Binding this face of methylmalonyl-CoA epimerase from Eubacteriales meant covering nonpolar side chains interspersed with charged ones, which are costly to strip of water unless they find a partner. The structures and binding effects described here were inferred by computation, not observed in experiments.

Target sequence: MKVKKLDHIGIITTALEEVLPVYTELLGLECHGEEILPGGEAKTVFIPCGDVELELLAATSPDSQTAQYFKAKGPGIDHFALEVDDINEAVEYLKSKGVKMVDQVPRPGAGGSMIAFISPEDAGGISLELCEKPKQ

Starting antibody Fv: VH: QVQLVQSGAEVKKPGSSVKVSCKASGYTSTDYFFHWVRQAPGQGLEWIGWIYLKTGKTEYNEKFKGKATITADESTNTAYMELSSLRSEDTAVYYCARQDLSDYKFYWGQGTLVTVSS VL: DIQMTQSPSTLSASVGDRVTITCRSSQSILRPTAGNRFEWYQQKPGKAPKLLIYKISKLQSGVPARFSGSGSGTEFTLTISSLQPDDFATYYCFQFYVTPYTFGQGTKVEVK

Predicted structure:
Amino acid sequence: MKVKKLDHIGIITTALEEVLPVYTELLGLECHGEEILPGGEAKTVFIPCGDVELELLAATSPDSQTAQYFKAKGPGIDHFALEVDDINEAVEYLKSKGVKMVDQVPRPGAGGSMIAFISPEDAGGISLELCEKPKQ
Amino acid sequence: QVQLVQSGAEVKKPGSSVKVSCKASGYTSTDYFFHWVRQAPGQGLEWIGWIYLKTGKTEYNEKFKGKATITADESTNTAYMELSSLRSEDTAVYYCARQDLSDYKFYWGQGTLVTVSS
Amino acid sequence: DIQMTQSPSTLSASVGDRVTITCRSSQSILRPTAGNRFEWYQQKPGKAPKLLIYKISKLQSGVPARFSGSGSGTEFTLTISSLQPDDFATYYCFQFYVTPYTFGQGTKVEVK
Repeated sequence: MKVKKLDHIGIITTALEEVLPVYTELLGLECHGEEILPGGEAKTVFIPCGDVELELLAATSPDSQTAQYFKAKGPGIDHFALEVDDINEAVEYLKSKGVKMVDQVPRPGAGGSMIAFISPEDAGGISLELCEKPKQ
Repeated sequence: QVQLVQSGAEVKKPGSSVKVSCKASGYTSTDYFFHWVRQAPGQGLEWIGWIYLKTGKTEYNEKFKGKATITADESTNTAYMELSSLRSEDTAVYYCARQDLSDYKFYWGQGTLVTVSS
Repeated sequence: DIQMTQSPSTLSASVGDRVTITCRSSQSILRPTAGNRFEWYQQKPGKAPKLLIYKISKLQSGVPARFSGSGSGTEFTLTISSLQPDDFATYYCFQFYVTPYTFGQGTKVEVK
């Protein structure tokens, strides 16, 4: 199992409309689209920053459980994502070392990637994502 | 519509083994787990373990390691659980459940009563 | 391991009552981005568990609207807004966030 790079940072927002201009207008970064996450309660706005992507997370409805979670946790970094060369190998390797996985097998993520989360209990309290990018 | 059908009730003597089956029908993918769950008479539900049909990989609740062995036959969409060295405490209803990778919901079989008595 | 503790263990109620069952996890399992891996089940004697609520708050198809679920972090609630005769049963919460997957000990709802 080999970590290739830091792929993206997921960031919780509670007022995306107010925050997004800071990134796009004041800092001059480009918004490269958005995606509704599985389940429909959250969306991700993609902002590339060099080789790393900022993913601003917003609830799609103010009354959803996801909106309540975002308000309770507050705006800030939700998770880091590390790109690996073979996500199936990585998940099996970590499990063989006794690491608690949230995902028992890799699953589809944003942008056509395959993803798997490590339990925060085994990642120092940090929500840590592994991802494998689709082949070109 | 997916349906899970389990094998029939079993009566076994202490020290023997039993193999319970669970067949899924109406399903077109192998991206799912079979889970096994135990419910002793008058008791709650206990997760035993899973098998991922696509790869045959398993994970067990530590409590059931050495007692339960989970296998599957991908070609027939059937999971099996074998219980070894049966004791009276193994008397329970054993449920299988299917969990799809797409929605992670659990879809249950009807249960198989295993009775261990002399 | 994550322990799921339900309260109450037994609840006596009459038809028409509002019923609330609480499930508390020993650590946070609320992860919307990972699919909220928490469910409520109803079970009647001699029957398999029946899914009522998935992803903490989503009503399973065919389940009456009087059932609802909510929760955040470590505390989750099943509510029956107006108890009906068909609702006398045992209810279980279930986490599948990390293995071993665990159920609450159950809450039996019985006739007062």

Residues were numbered sequentially along each chain. At the start, the heavy chain gathered around Q104 and V105 in a target loop. The light chain met target V102 and D103 in the same loop and reached across to the helix bearing target Q65, T66 and Y69.

The first mutant, heavy-chain Y52L, replaced a CDR-H2 tyrosine that rested against target V105. It was predicted to be a weaker binder than the starting design, which remained the baseline. Leucine only grazed V105, and light-chain Q27 left target E121, although heavy-chain K57 gained a salt bridge to target E92. The shorter side chain probably could not cover the valine as the ring had.

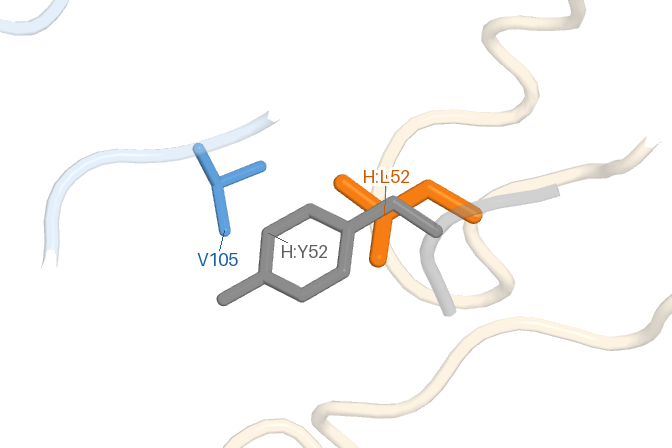
Heavy-chain Y52L beside target V105, with the old side chain in gray, the new one in orange and the target in blue. In every panel, a dashed line is a polar contact in that particular model; the text follows the consensus of the predictions, so the two can differ.

Heavy-chain F33H changed the CDR-H1 phenylalanine that lay against target Q104 and V105. Set against the baseline, this mutant was modelled as a far weaker binder and was dropped. It could not be placed reliably on the target, so its contacts were unknown. A smaller, more polar ring may have been a poor substitute for a hydrophobic face.

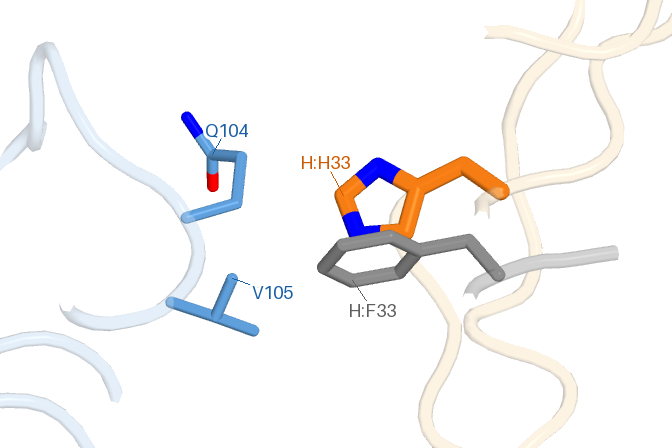
Heavy-chain F33H with target Q104 and V105.

Light-chain P32N altered a CDR-L1 proline that touched target T66 and Y69. With this mutation, computed affinity was essentially preserved, and the baseline kept proline. Asparagine met target F117 instead, while light-chain R31 gained a backbone hydrogen bond to target Y69 and light-chain L30 lost its contact with that tyrosine. The loop seemed to have traded contacts of similar worth.

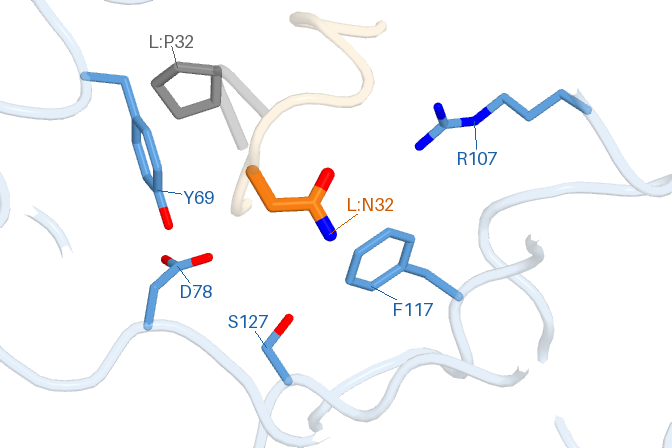
Light-chain P32N, with the old binder laid onto the new pose, among target Y69, D78, R107, F117 and S127.

Heavy-chain F33T put a small, branched alcohol in place of the ring covering target Q104 and V105. The mutant was predicted to bind far more weakly than the baseline and was set aside. No dependable binding arrangement emerged. Threonine presumably offered too little nonpolar surface to span the two target residues.

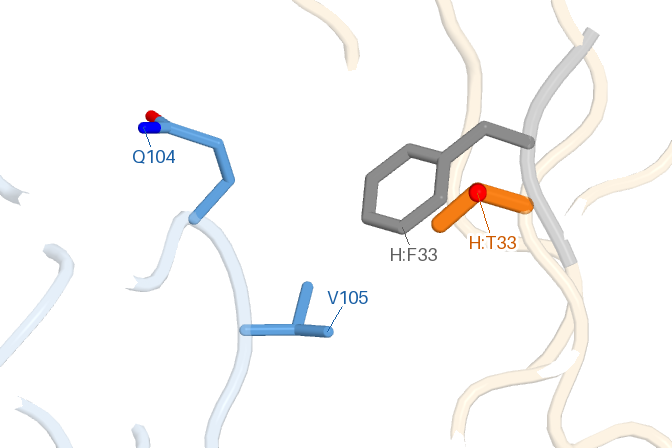
Heavy-chain F33T with target Q104 and V105.

Heavy-chain W50L replaced the CDR-H2 tryptophan lying against target Q104. Compared with the baseline, it was a weaker binder in the model and was not kept. Leucine scarcely reached Q104, and light-chain Q27 lost its contact with target E121. A broad, flat indole likely supported the glutamine better than a short aliphatic branch could.

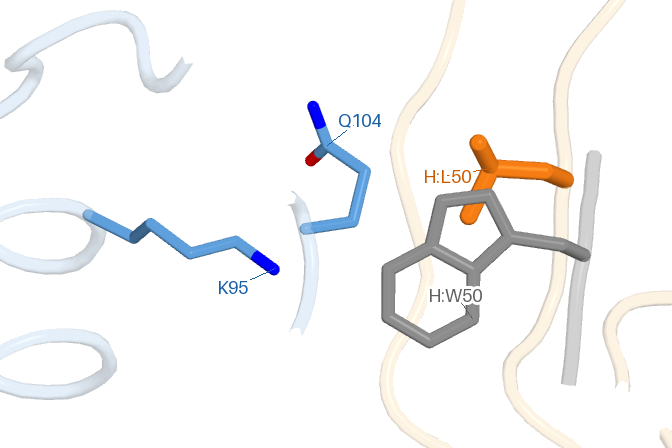
Heavy-chain W50L near target K95 and Q104.

Light-chain R31H changed a CDR-L1 arginine that only brushed target Y69 and P120. Here predicted affinity climbed, and the mutant became the baseline. Histidine settled against target V102 and F117, light-chain T33 gained a hydrogen bond to target R107, and light-chain Q27 parted from target E121. The benefit could have come from the new packing or from removing a long, positive side chain near R107; this mutant alone could not separate the two.

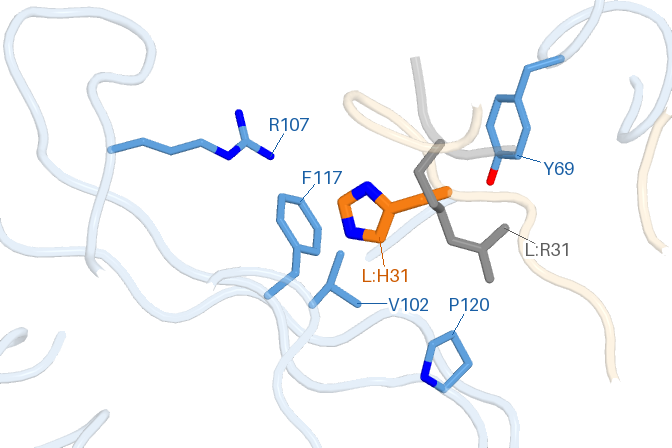
Light-chain R31H among target Y69, V102, R107, F117 and P120.

Heavy-chain K105P altered a CDR-H3 lysine with no lasting contact with the target. The mutant was computed to be a weaker binder than the R31H baseline, so lysine stayed. Proline made no consistent contact either, leaving the loss unexplained by the interface. Its constrained backbone may have disturbed the shape of the loop.

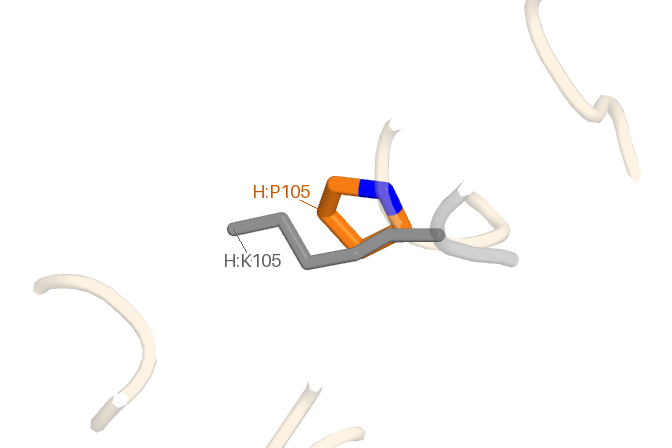
Heavy-chain K105P, with no target residue close enough to be drawn.

Heavy-chain F33D introduced a carboxylate where phenylalanine met target Q104 and V105. Against the baseline, it was expected to be a far weaker binder and went no further. The model found no trustworthy placement for it. Losing the ring while pressing a charge toward a valine would plausibly have cost both packing and hydration.

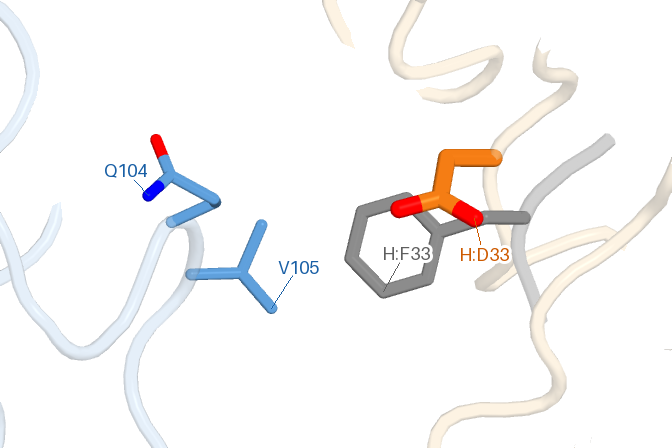
Heavy-chain F33D with target Q104 and V105.

Light-chain S57N lengthened a CDR-L2 serine that hydrogen-bonded to target Q65 in the baseline. Modelled affinity held about level, and the mutation was not adopted. Asparagine lost the bond and made only glancing contact with Q65. That bond was probably worth little, as is common where water can serve both partners.

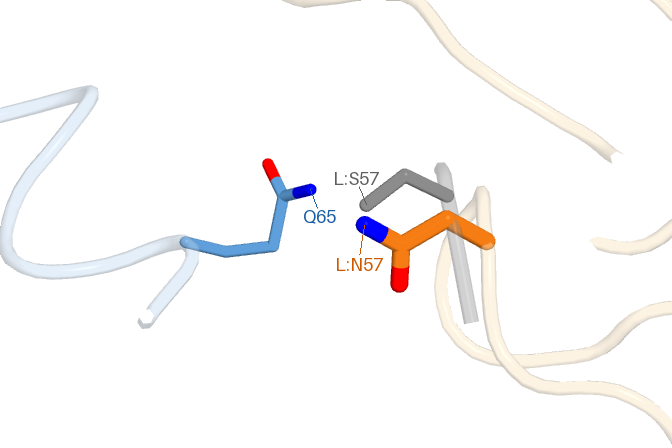
Light-chain S57N beside target Q65.

Light-chain S57A removed the hydroxyl from the same serine, the partner of target Q65. This mutant was much like the baseline in predicted binding, and serine again stayed. Alanine hardly touched Q65; elsewhere, light-chain Q27 regained target E121, and light-chain T33 exchanged its hydrogen bond to target R107 for a backbone one. Both replacements thus suggested that the bond to Q65 was dispensable.

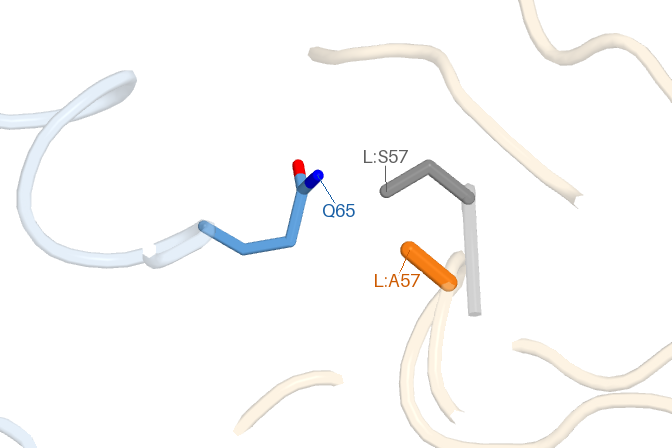
Light-chain S57A beside target Q65.

Heavy-chain F33Y added a hydroxyl to the ring resting on target Q104 and V105. Set against the baseline, it was a far weaker binder by prediction and was discarded. No reliable complex was obtained, so contacts could not show why. Since even tyrosine fared like histidine, threonine and aspartate, the position appeared to need a closely fitting, wholly nonpolar side chain.

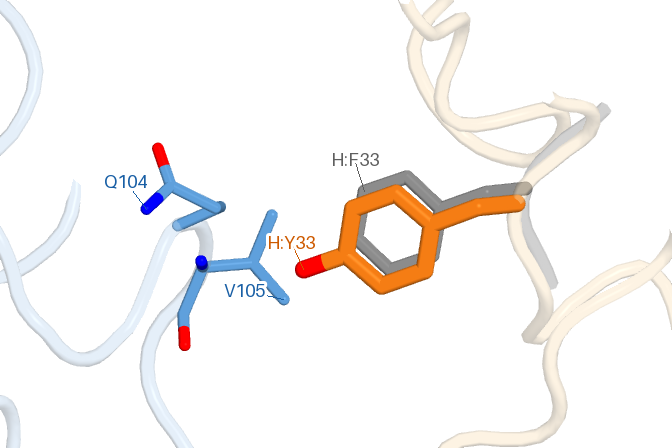
Heavy-chain F33Y with target Q104 and V105.

Light-chain H31S shrank the histidine that lay against target V102 and F117. Computed affinity was roughly preserved, and histidine remained in the baseline. Serine gave up both contacts and merely skimmed target Y69. This suggested that the earlier gain owed more to removing arginine than to the packing of histidine.

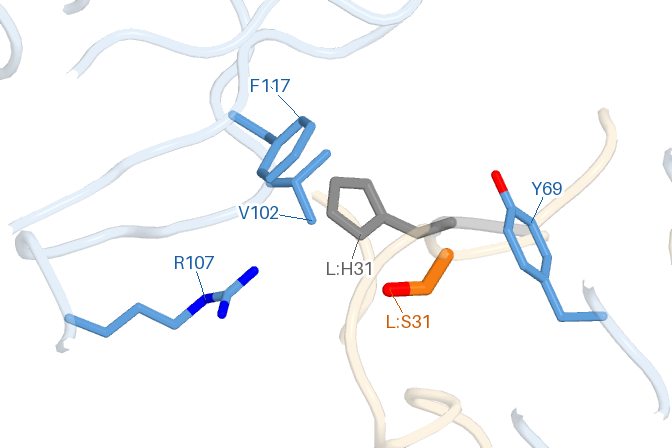
Light-chain H31S among target Y69, V102, R107 and F117.

Light-chain N36G removed a CDR-L1 side chain that leaned on target Q65. The mutant was predicted to be a stronger binder than the baseline and was carried forward, giving light-chain R31H/N36G. Glycine had little contact with Q65, but light-chain T33 gained a backbone hydrogen bond to target R107. Glycine permits backbone angles that strain other residues, and it may have let the loop sit more comfortably.

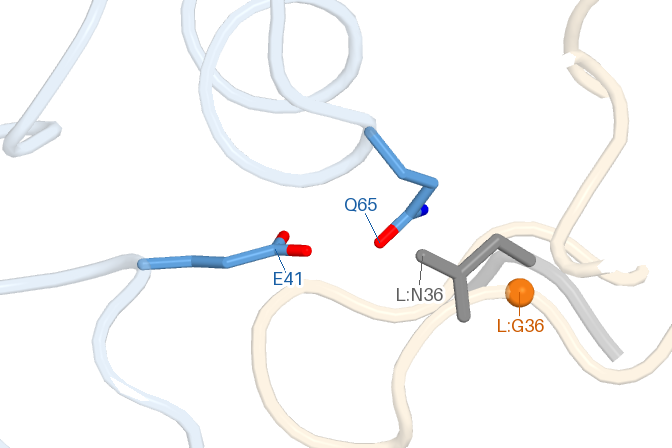
Light-chain N36G near target E41 and Q65.

Light-chain P32F replaced the proline, which by then touched target Y69 and made a backbone hydrogen bond to target T66. Compared with the baseline, this mutant was modelled as a stronger binder and took its place. Phenylalanine reached into a pocket lined by target L37, A42, L57, T66, Y69, F70 and H79. Light-chain H31, T33 and A34 gained packing against target P120, R107 and V102, respectively, although T33 lost its backbone bond to R107. Burying a ring in this largely hydrophobic recess probably supplied what neither proline nor the polar asparagine tried earlier could.

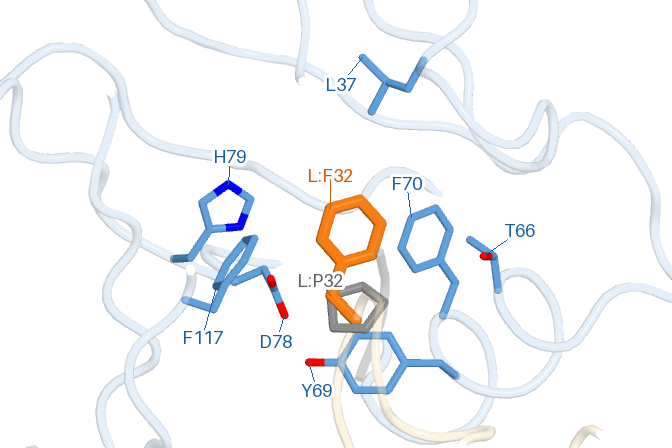
Light-chain P32F among target L37, T66, Y69, F70, D78, H79 and F117.

Light-chain P100W enlarged a CDR-L3 proline that lay just within reach of target K100. With tryptophan there, predicted affinity slipped, and proline was retained. The indole found no stable partner on the target, while light-chain V98 took over from light-chain A34 against target V102. Those small shifts did not clearly explain the loss; proline may have mattered for holding CDR-L3 in shape.

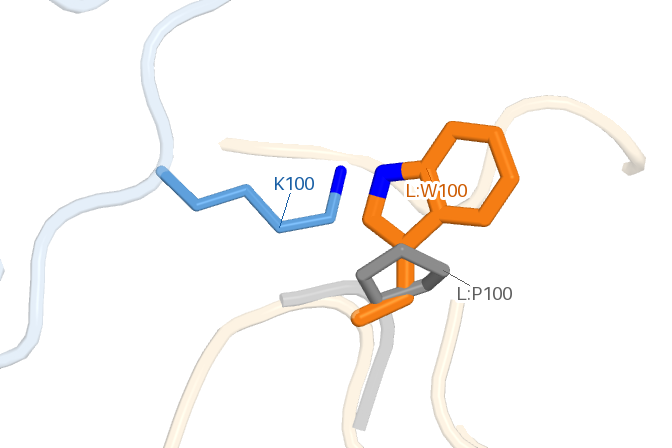
Light-chain P100W near target K100.

Light-chain Y97E put an acid in place of the CDR-L3 tyrosine resting on target V102. The mutant was computed to be a far weaker binder than the baseline and was rejected. Glutamate still touched V102, but light-chain H31, T33 and A34 lost their packing against target P120, R107 and V102. New contact between light-chain I56 and target Q65, and a salt bridge from light-chain K58 to target E41, did not compensate. A charge against the valine was probably unfavorable in itself and may also have unsettled CDR-L1.

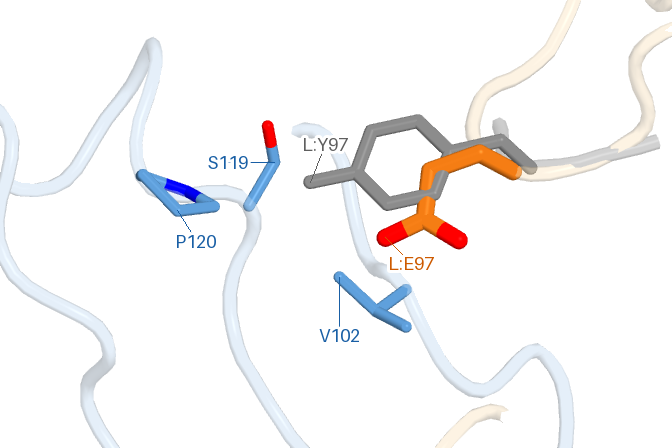
Light-chain Y97E with target V102, S119 and P120.

The best design overall was light-chain R31H/P32F/N36G with the heavy chain unchanged. It was predicted to bind far more strongly than the starting Fv, and its interface was modelled with confidence.

Final sequence: VH: QVQLVQSGAEVKKPGSSVKVSCKASGYTSTDYFFHWVRQAPGQGLEWIGWIYLKTGKTEYNEKFKGKATITADESTNTAYMELSSLRSEDTAVYYCARQDLSDYKFYWGQGTLVTVSS VL: DIQMTQSPSTLSASVGDRVTITCRSSQSILHFTAGGRFEWYQQKPGKAPKLLIYKISKLQSGVPARFSGSGSGTEFTLTISSLQPDDFATYYCFQFYVTPYTFGQGTKVEVK

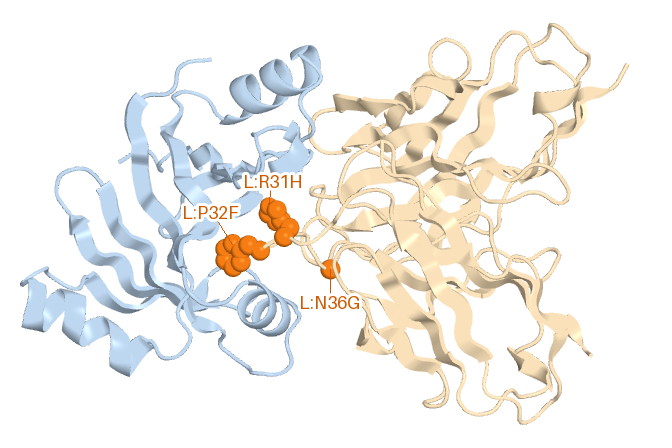
The whole final complex, with the target in pale blue, the binder in pale orange and light-chain R31H/P32F/N36G as orange spheres.

Taken together, the predictions favored aromatic cover for the target loop from V102 to V105. Heavy-chain F33 tolerated none of the replacements tried, heavy-chain W50 and Y52 each did better than leucine, and light-chain Y97 did far better than glutamate. They also favored a hydrophobic ring at light-chain position 32 to fill the pocket around target L37, L57 and F70, supported by glycine at light-chain 36 and histidine or serine rather than arginine at light-chain 31.

Around these patches, the final model paired light-chain D1, R37 and K55 with target K100, D103 and E41, and heavy-chain E59 with target K95, though no mutant tested these salt bridges directly. The hydrogen bond from light-chain S57 to target Q65 appeared optional. The changes to avoid, by these predictions, were polar or charged groups against target V102 and V105, smaller replacements for the aromatic side chains there, and the two mutations likely to reshape a CDR3 loop: adding proline at heavy-chain 105 and exchanging it for tryptophan at light-chain 100.